# Editing a nanobody against peptidyl-prolyl cis-trans isomerase

The target is peptidyl-prolyl cis-trans isomerase: MKKVFLTTALILASSHLFANTMVDMKTSMGNIEIELFDDKAPVSAKNFENYIKSNFYSGTIFHRVIPGFMVQGGGLDANMIEKATKAPIVNEANNGLKNNRGTLAMARTSNPNSATSQFFINVADNNFLNRSNMDAGYAVFGKVTKGMEIVDKIVNAPTGNYGMHQNVPKQLIKIISVQIKSNK

The starting nanobody, numbered sequentially along its chain: EVQLVESGGGLVQPGGSLRLSCAASGFTISDYETSWVRQAPGKGLEWIGRIDKDGKISYNPSLESLVTISRDNSKNTLYLQMNSLRAEDTATYYCARDDDKKSKDLGLFGYWGQGTTVTVSS

Modelled complex:
């Protein structure tokens, strides 16, 4: 009877599998700390990390902010011009994560598999963005762990129109830098 | 110029009904997905429902028994019929159109109107 010996080995492996990537985002309105969900949104989290490592987000803006809904950014420069991106990624909205307040999700077109660099931060529980039988949903890949008050400040910034864009902050709200933290 | 103008709001008693209108100009309403959303004072946005280009309607399940969305393409107008209104239905109601298909914005809220206020009060 040698069946019980296998359970001991599983305990030793678990401590290295649960460390999620932590990210510092420096904005012109303050600093935000983000946890990436590497285990539940591996494609989206890795995609976000790849844009961080290439310094893509530095000098991009939060170009679309809607009070009671979300802040969106990470794709346009200070002149409201889209930066060139890498190939789009698959939609991971079937991962069981919900678009609750404080979560980060991938922005995209009406094509579910069109996300590239742009993301949004939910400032409310936005259940209508979740995967359902009727909607492909928006893939949650992280959450704000510190600085949600900074996100709330961003979302309430005065806005106007810029060409065809609505809800554009009148004063630029820049992403200064995004860095992967070495410790959690 | 793309515009959406909501109308038909006002004061209504609990249990009452209202029909809201959203007049679109600067675009053909049937060429886009359009939505009704609402925001109660001090609350987040609540999506009510949408109608797609093919006329397919999807509702927020919590509101589905209380609301009916329709679209009159000849008048370029979206409608929201609301019945059995409750105090918690007090909000500003907006219609919204998706963004340009080339934009990575969240489609449903690319353009929206100024809103019309509904107050449900005894």
């Amino acid at each position: 009877m040698k069946k019980v010996f296998l359970t001991t080995a599983l305990i030793l492996a678990s401590s290295h599998l649960f460390a999620n990537t932590m990210v510092d985002m420096k904005t012109s309105m303050g600093n935000i700390e983000i946890e990436l969900f590497d285990d539940k949104a591996p494609v989206s989290a890795k995609n976000f990390e790849n844009y961080i490592k290439s310094n893509f987000y530095s000098g991009t803006i939060f170009h679309r902010v809607i009070p009671g809904f979300m802040v969106q950014g990470g794709g346009l420069d200070a002149n409201m011009i889209e930066k060139a991106t890498k190939a789009p990624i698959v939609n991971e909205a079937n991962n069981g994560l919900k678009n609750n307040r404080g979560t980060l999700a991938m922005a995209r077109t009406s094509n579910p598999n069109s996300a590239t660099s742009q993301f949004f931060i939910n400032v409310a529980d936005n259940n209508f963005l979740n995967r359902s039988n009727m909607d492909a949903g928006y893939a949650v890949f992280g959450k704000v762990t510190k600085g949600m008050e900074i996100v709330d400040k961003i979302v309430n910034a005065p806005t106007g129109n810029y060409g065809m864009h609505q809800n554009v902050p009148k004063q630029l709200i820049k992403i200064i830098s995004v860095q992967i933290k070495s410790n959690k | 110029e793309v515009q959406l103008v909501e109308s038909g709001g006002g004061l209504v008693q609990p249990g009452g009904s209202l029909r809201l209108s959203c007049a679109a100009s600067g675009f053909t309403i049937s060429d886009y997905e359009t939505s009704w959303v609402r925001q109660a004072p001090g609350k987040g946005l609540e999506w009510i429902g949408r109608i797609d280009k093919d006329g397919k309607i999807s509702y927020n399940p919590s509101l589905e028994s209380l609301v009916t969305i329709s679209r009159d393409n000849s008048k370029n107008t979206l409608y929201l019929q609301m019945n059995s209104l409750r105090a918690e239905d007090t909000a500003t109601y907006y219609c919204a159109r998706d963004d340009d298909k080339k934009s990575k914005d969240l489609g449903l809220f690319g353009y929206w109107g100024q809103g019309t206020t509904v107050t449900v009060s005894s």

All structures and effects on binding here are computed rather than measured, with each verdict resting on how a structure predictor scores the interface.

## F109→I/Y111→H

The starting nanobody is our first template, the design each variant is built on and compared with. In its CDR3 loop, F109 rests against the target's F69 and F128 and makes a backbone hydrogen bond to R64, while Y111 lies on target M164.

With isoleucine and histidine in their places, the variant is far inferior by the score. It has no reliable predicted pose, and neither edit can be blamed individually.

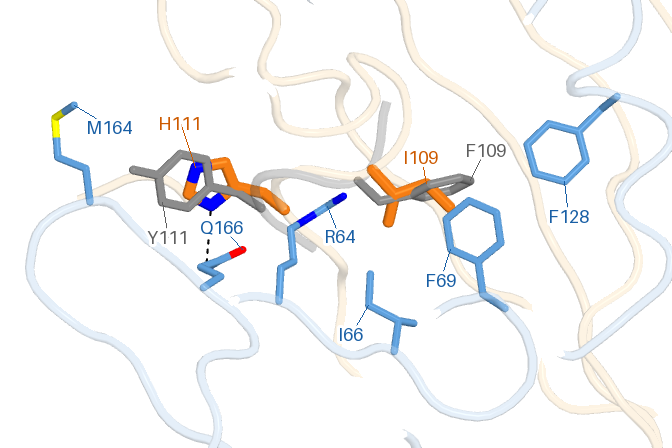
F109→I/Y111→H near target F69, F128 and M164, with old side chains in gray, new ones in orange and target residues in blue. In every panel, a dashed line is a polar contact in that particular model; only those that persist from model to model count as bonds in the text.

## F109→G

Glycine removes the binder's F109 side chain from its place against target F69 and F128. By the score, the result is far inferior to the template. The binder cannot be placed with confidence, but the loss of aromatic packing is a likely cause, perhaps compounded by a floppier loop.

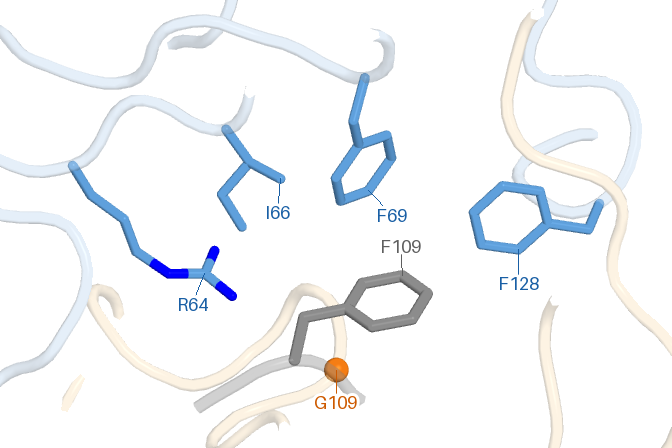
F109→G beside target R64, I66, F69 and F128.

## K104→I

The binder's K104, also in CDR3, leans on target T109 and hydrogen bonds through its backbone to target Q72. Isoleucine here is inferior by the score. No dependable pose emerges to explain why, though a branched, greasy side chain may suit these polar neighbours poorly.

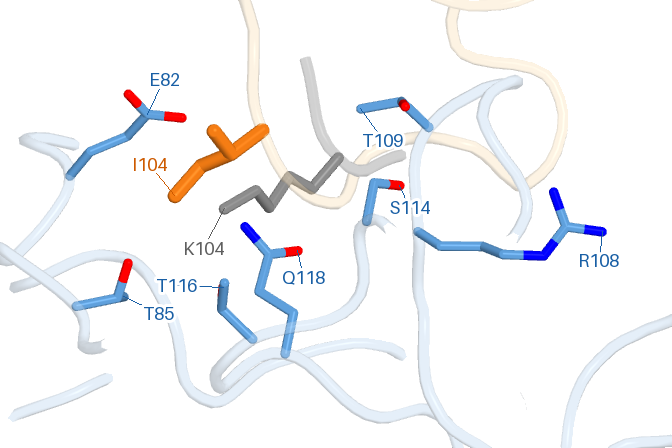
K104→I among target E82, R108, T109 and Q118.

## F109→L/Y111→P

Leucine replaces the binder ring that meets target F69 and F128, and proline replaces the one on target M164. The score rates this pair inferior, and the binding geometry is uncertain. Leucine may be an incomplete substitute for a flat ring, or proline may distort the loop.

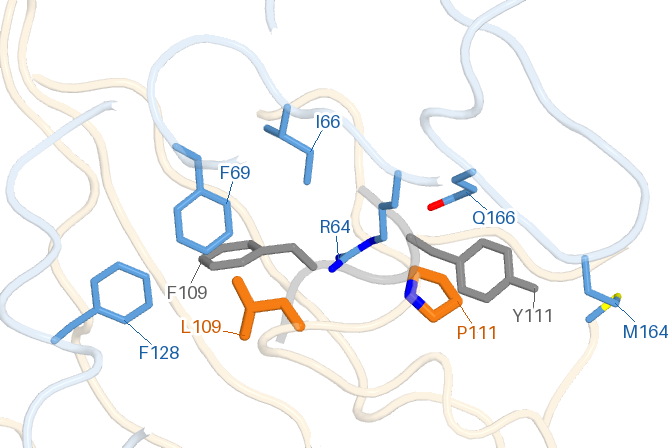
F109→L/Y111→P with target F69, F128, M164 and Q166.

## F109→T

This edit puts small, polar threonine where the binder's F109 touches target F69 and F128. It proves far inferior by the score, with no trustworthy pose. Taken with the glycine result, it suggests that this patch needs a large hydrophobic partner.

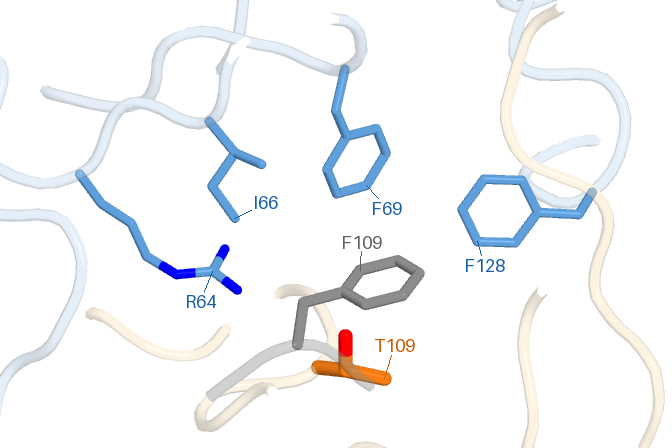
F109→T next to target R64, I66, F69 and F128.

## K104→N

Asparagine shortens and neutralizes the binder's K104, which contacts target Q72 and T109. The variant is about level by the score, so the template keeps lysine. N104 forms a hydrogen bond to target H165 instead. Since asparagine is tolerated and isoleucine is not, polarity may matter more here than positive charge.

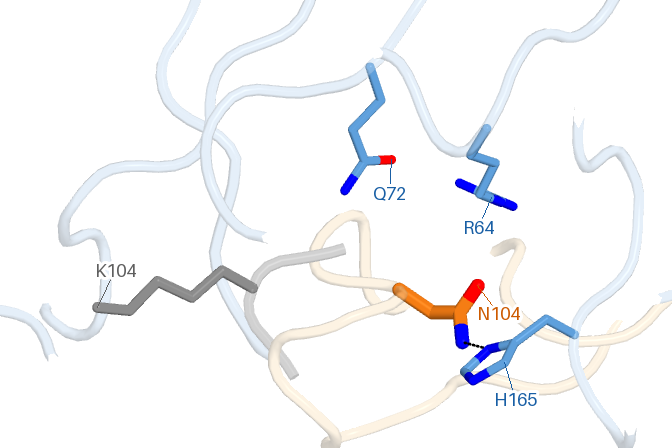
K104→N with target R64, Q72 and H165, the old binder overlaid on the new pose.

## S103→Q/K104→Y

The binder's S103 only grazes target T109, while K104 sits against that residue and bonds to target Q72. Changing them to glutamine and tyrosine gives a design that is inferior by the score. Its contacts cannot be assigned reliably, so crowding by either new side chain is only a guess.

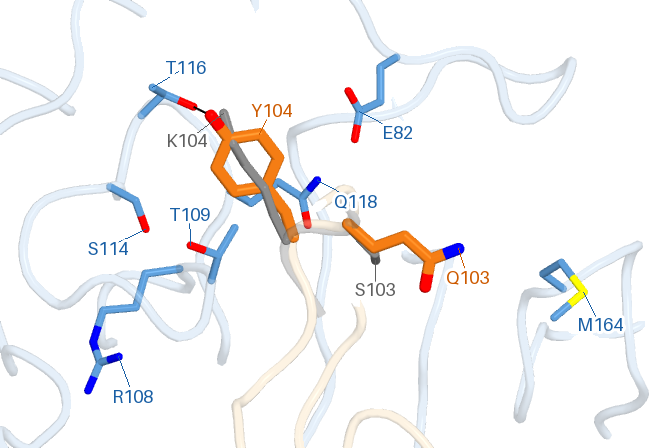
S103→Q/K104→Y near target E82, R108, T109 and M164.

## R50→G/F109→I

In CDR2, the binder's R50 forms a salt bridge with target D135 and a hydrogen bond to the backbone of target M134. It becomes glycine, while isoleucine replaces F109 at the target's F69 and F128.

By the score this combination is far inferior, and no convincing pose is found. The result fits the other losses of F109, leaving the contribution of R50 unresolved.

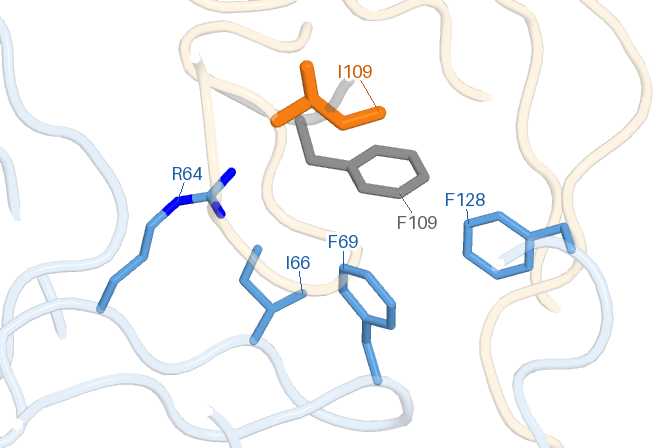
F109→I near target R64, F69 and F128, with the variant overlaid on the earlier design's pose.

## D105→Q/L108→I

Both edits fall in CDR3, where D105 hydrogen bonds to target H63 and L108 has no consistent contact with the target. The variant is superior by the score and becomes the template.

Q105 now lies against target H165. I108 nestles among target F69, L129 and Y138 and makes a backbone hydrogen bond to R64, although the binder's K104 loses its bond to target Q72. Better hydrophobic packing could explain the gain, but so could removing the aspartate's charge. Both edits carry forward and share the credit.

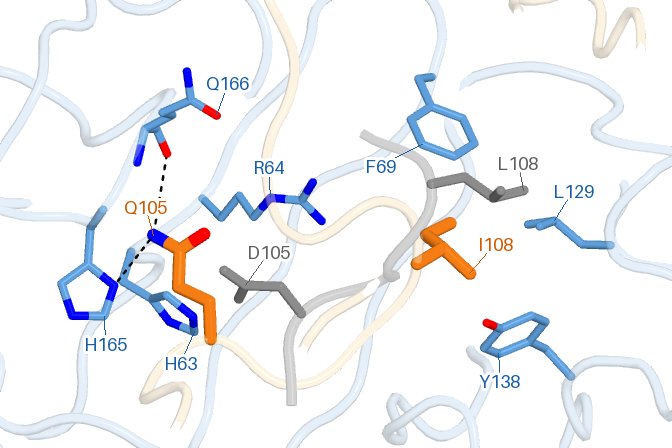
D105→Q/L108→I with target H63, R64, F69, L129, Y138 and H165.

## Q105→T/G107→E

In the new template, Q105 rests on target H165, and G107 shares a backbone-to-backbone hydrogen bond with target R108. Threonine and glutamate at these positions are inferior by the score.

T105 only brushes target H63, Q72, R108 and Q118, and E107 retains just a glancing contact with target R108. The loop seems to sit less snugly, which either edit could cause.

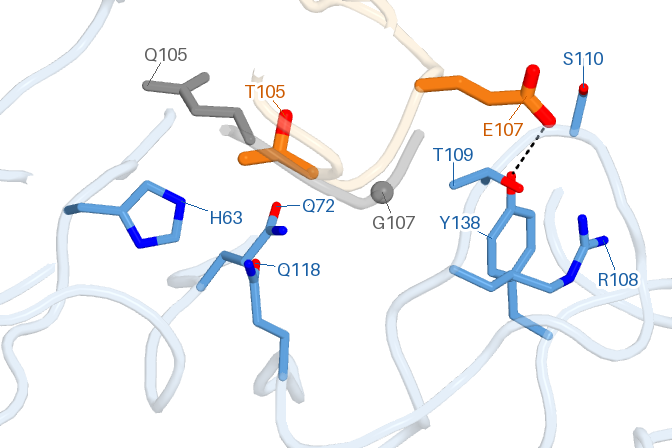
Q105→T/G107→E beside target H63, Q72, R108 and Q118.

## E33→R

The binder's E33, in CDR1, has no stable partner on the target, and arginine reverses its charge. The score judges this variant superior, so R33 joins the template.

The arginine forms a salt bridge with target D135, which also pairs with the binder's R50. The likely reason is electrostatic: a negative side chain near an acidic target residue gives way to a long, positive one that can reach it.

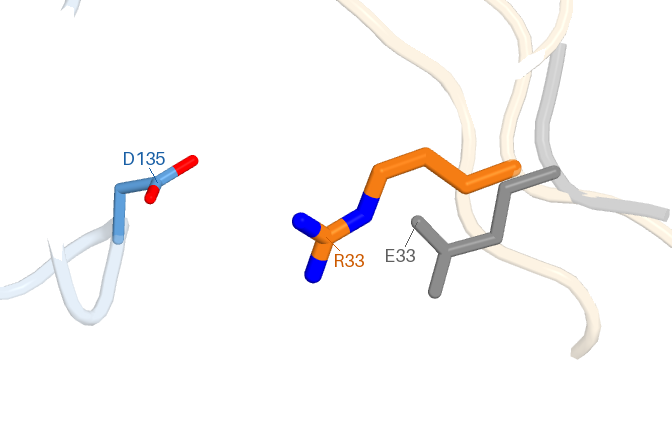
E33→R and target D135.

## R50→N/S103→T

Asparagine replaces the binder's R50, which bonds to target M134 and D135, and threonine replaces S103, now in faint contact with target E82. The result is comparable by the score, and neither edit is kept.

N50 makes no lasting contact, while T103 settles against target H165. The new packing may offset the loss, or the binder's R33 may make another arginine near target D135 less necessary.

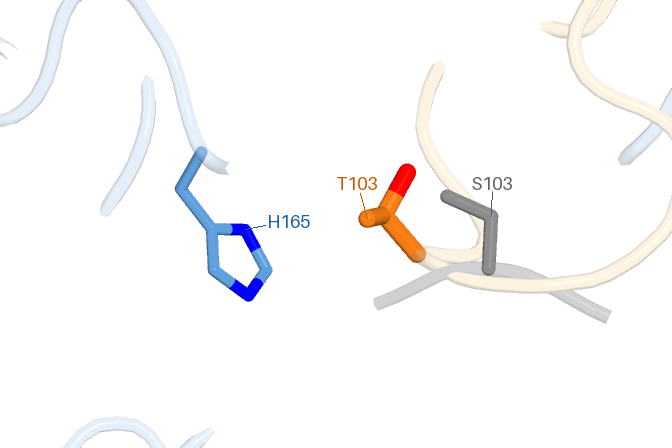
S103→T beside target H165.

## S58→Y

The binder's S58, in CDR2, just skims target M134. Tyrosine in its place is superior by the score and is carried forward.

Y58 presses against that methionine, although the binder's framework residue W112 loses its packing with target F69. Aromatic rings pair well with methionine's polarizable, sulfur-containing side chain, and tyrosine probably covers surface that serine is too small to reach.

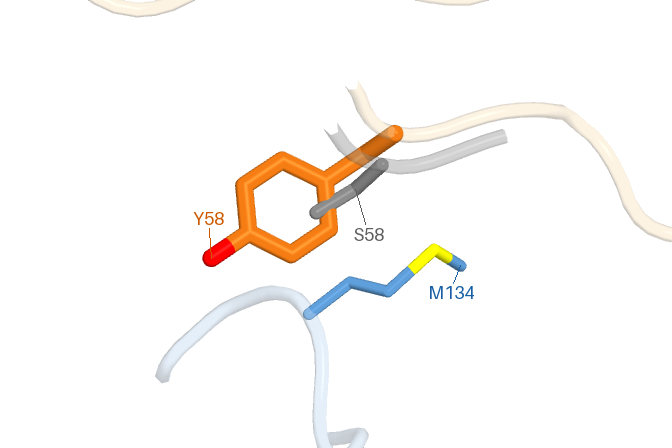
S58→Y next to target M134.

## Y58→V

Valine now replaces the binder's tyrosine on target M134. By the score, it is inferior. V58 still touches the methionine, but the binder's framework residue W47 no longer does. This suggests that the larger ring helps maintain a shared seat for target M134 that a small hydrophobic residue cannot.

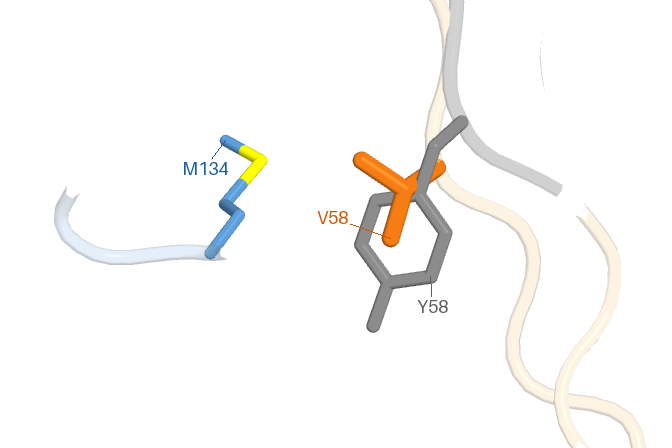
Y58→V next to target M134.

## G107→E

The binder's G107, which in this template only lightly touches target R108, becomes glutamate with no accompanying edit. The variant comes out far inferior by the score.

E107 lies against target R64, but bringing opposite charges close yields no predicted salt bridge. The loop may need glycine's small size or its access to unusual backbone angles.

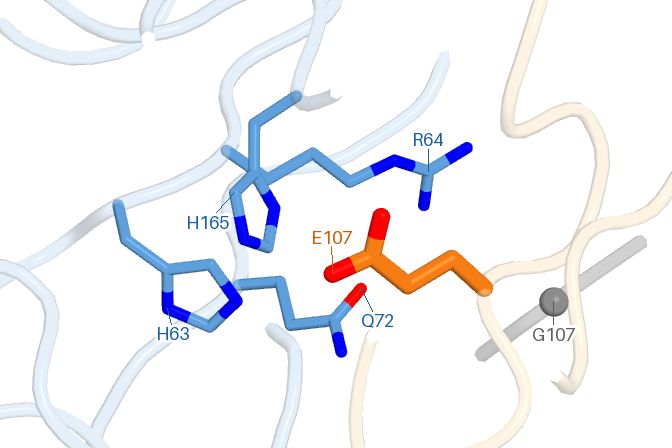
G107→E among target H63, R64, Q72 and H165.

## L106→F

In CDR3, L106 tucks against the target's M70, F120 and Y138. Phenylalanine is roughly equivalent by the score, so leucine stays.

F106 takes different partners, lying along target A107, R108, T109 and Q118 with a backbone hydrogen bond to Q72. The binder's W112 also gains a hydrogen bond to target N167. The edit appears to trade one set of contacts for another of similar worth.

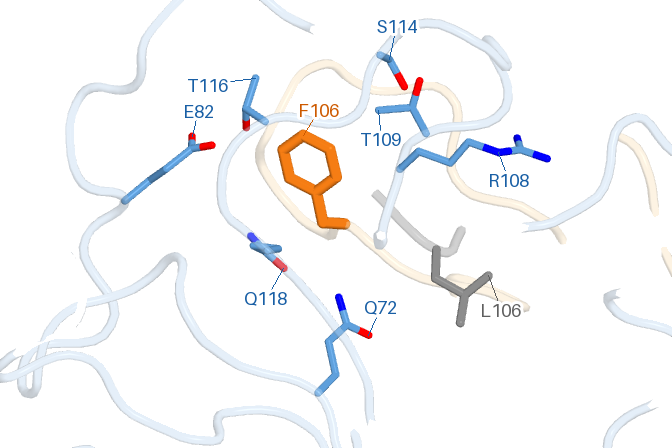
L106→F with target Q72, R108, T109 and Q118, the old binder overlaid on the new pose.

## R33→S/G107→Y

Serine replaces the binder's R33, the salt-bridge partner of target D135, and tyrosine replaces G107 at the edge of target R108. Together they are inferior by the score.

Y107 meets target T109 and S110 and forms a backbone-to-backbone hydrogen bond with R108. However, S33 has no persistent contact, and the binder's R50 loses its own bridge to target D135 while gaining packing on M134. Leaving that aspartate without its arginines may outweigh the new contacts, though losing glycine could also contribute.

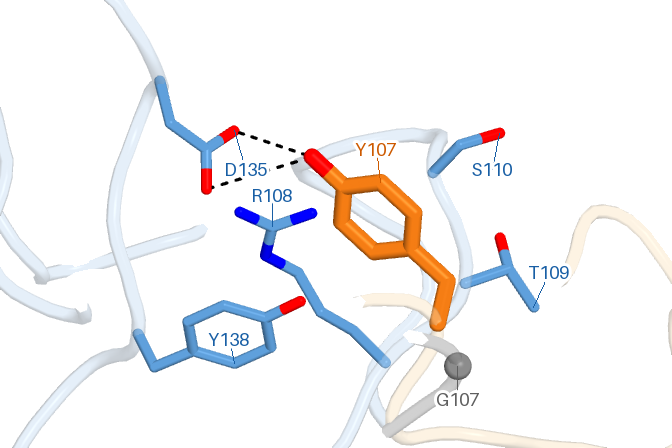
G107→Y near target R108, T109, S110, D135 and Y138.

## I108→Y

In the current template, I108 makes only marginal contact with target R64, F128, L129 and Y138. Enlarging it to tyrosine leaves the design inferior by the score.

Y108 fits against target F128, L129 and Y138, hydrogen bonds to D135 and makes a backbone hydrogen bond to R64. These richer contacts do not explain the result. One possibility is that the bulky ring strains the loop.

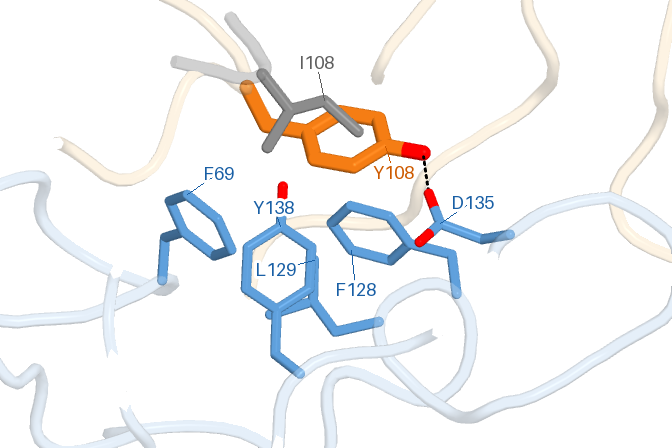
I108→Y among target F69, F128, L129, D135 and Y138.

## The final design: E33→R/S58→Y/D105→Q/L108→I

The best design carries these four edits. It is far superior to the starting nanobody by the score, and its interface is predicted with confidence.

Its sequence is: EVQLVESGGGLVQPGGSLRLSCAASGFTISDYRTSWVRQAPGKGLEWIGRIDKDGKIYYNPSLESLVTISRDNSKNTLYLQMNSLRAEDTATYYCARDDDKKSKQLGIFGYWGQGTTVTVSS

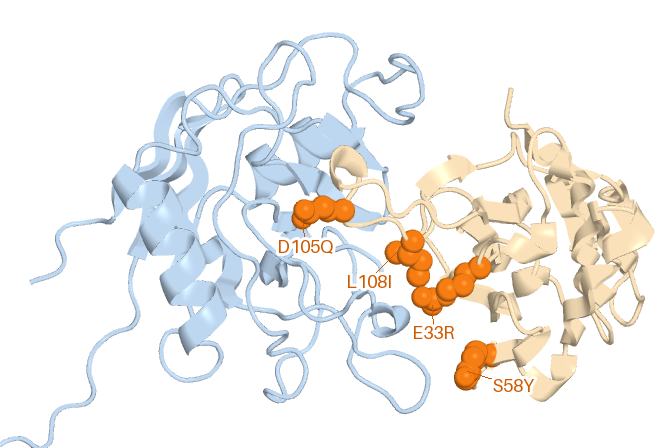
The whole final complex, with the target in pale blue, the binder in pale orange and side chains that differ from the start as orange spheres.

## What this target wants from a binder

The predictions favor a hydrophobic centre, with the binder's F109 against target F69 and F128, and its L106 against target M70, F120 and Y138. Position 106 also accepts phenylalanine, but every variant lacking F109 is inferior. Nearby, the binder's Y111 covers target M164 and Q166. Framework residues Q39, L45, W47 and W112 add contacts, though no edit tests them.

Around target M134 and D135, the predictions favor an aromatic ring at binder position 58 and arginine at 33. The binder's R50 shares that aspartate but appears replaceable, at least with R33 and T103 present.

In CDR3, they favor a polar residue such as lysine or asparagine at 104, glycine at 107, and Q105 with I108, which were gained as a pair. They argue against isoleucine at 104, glutamate at 107, tyrosine at 108 and valine in place of the ring at 58. Extra contacts alone are a poor guide here, since a larger side chain can touch more of this target and still weaken predicted binding.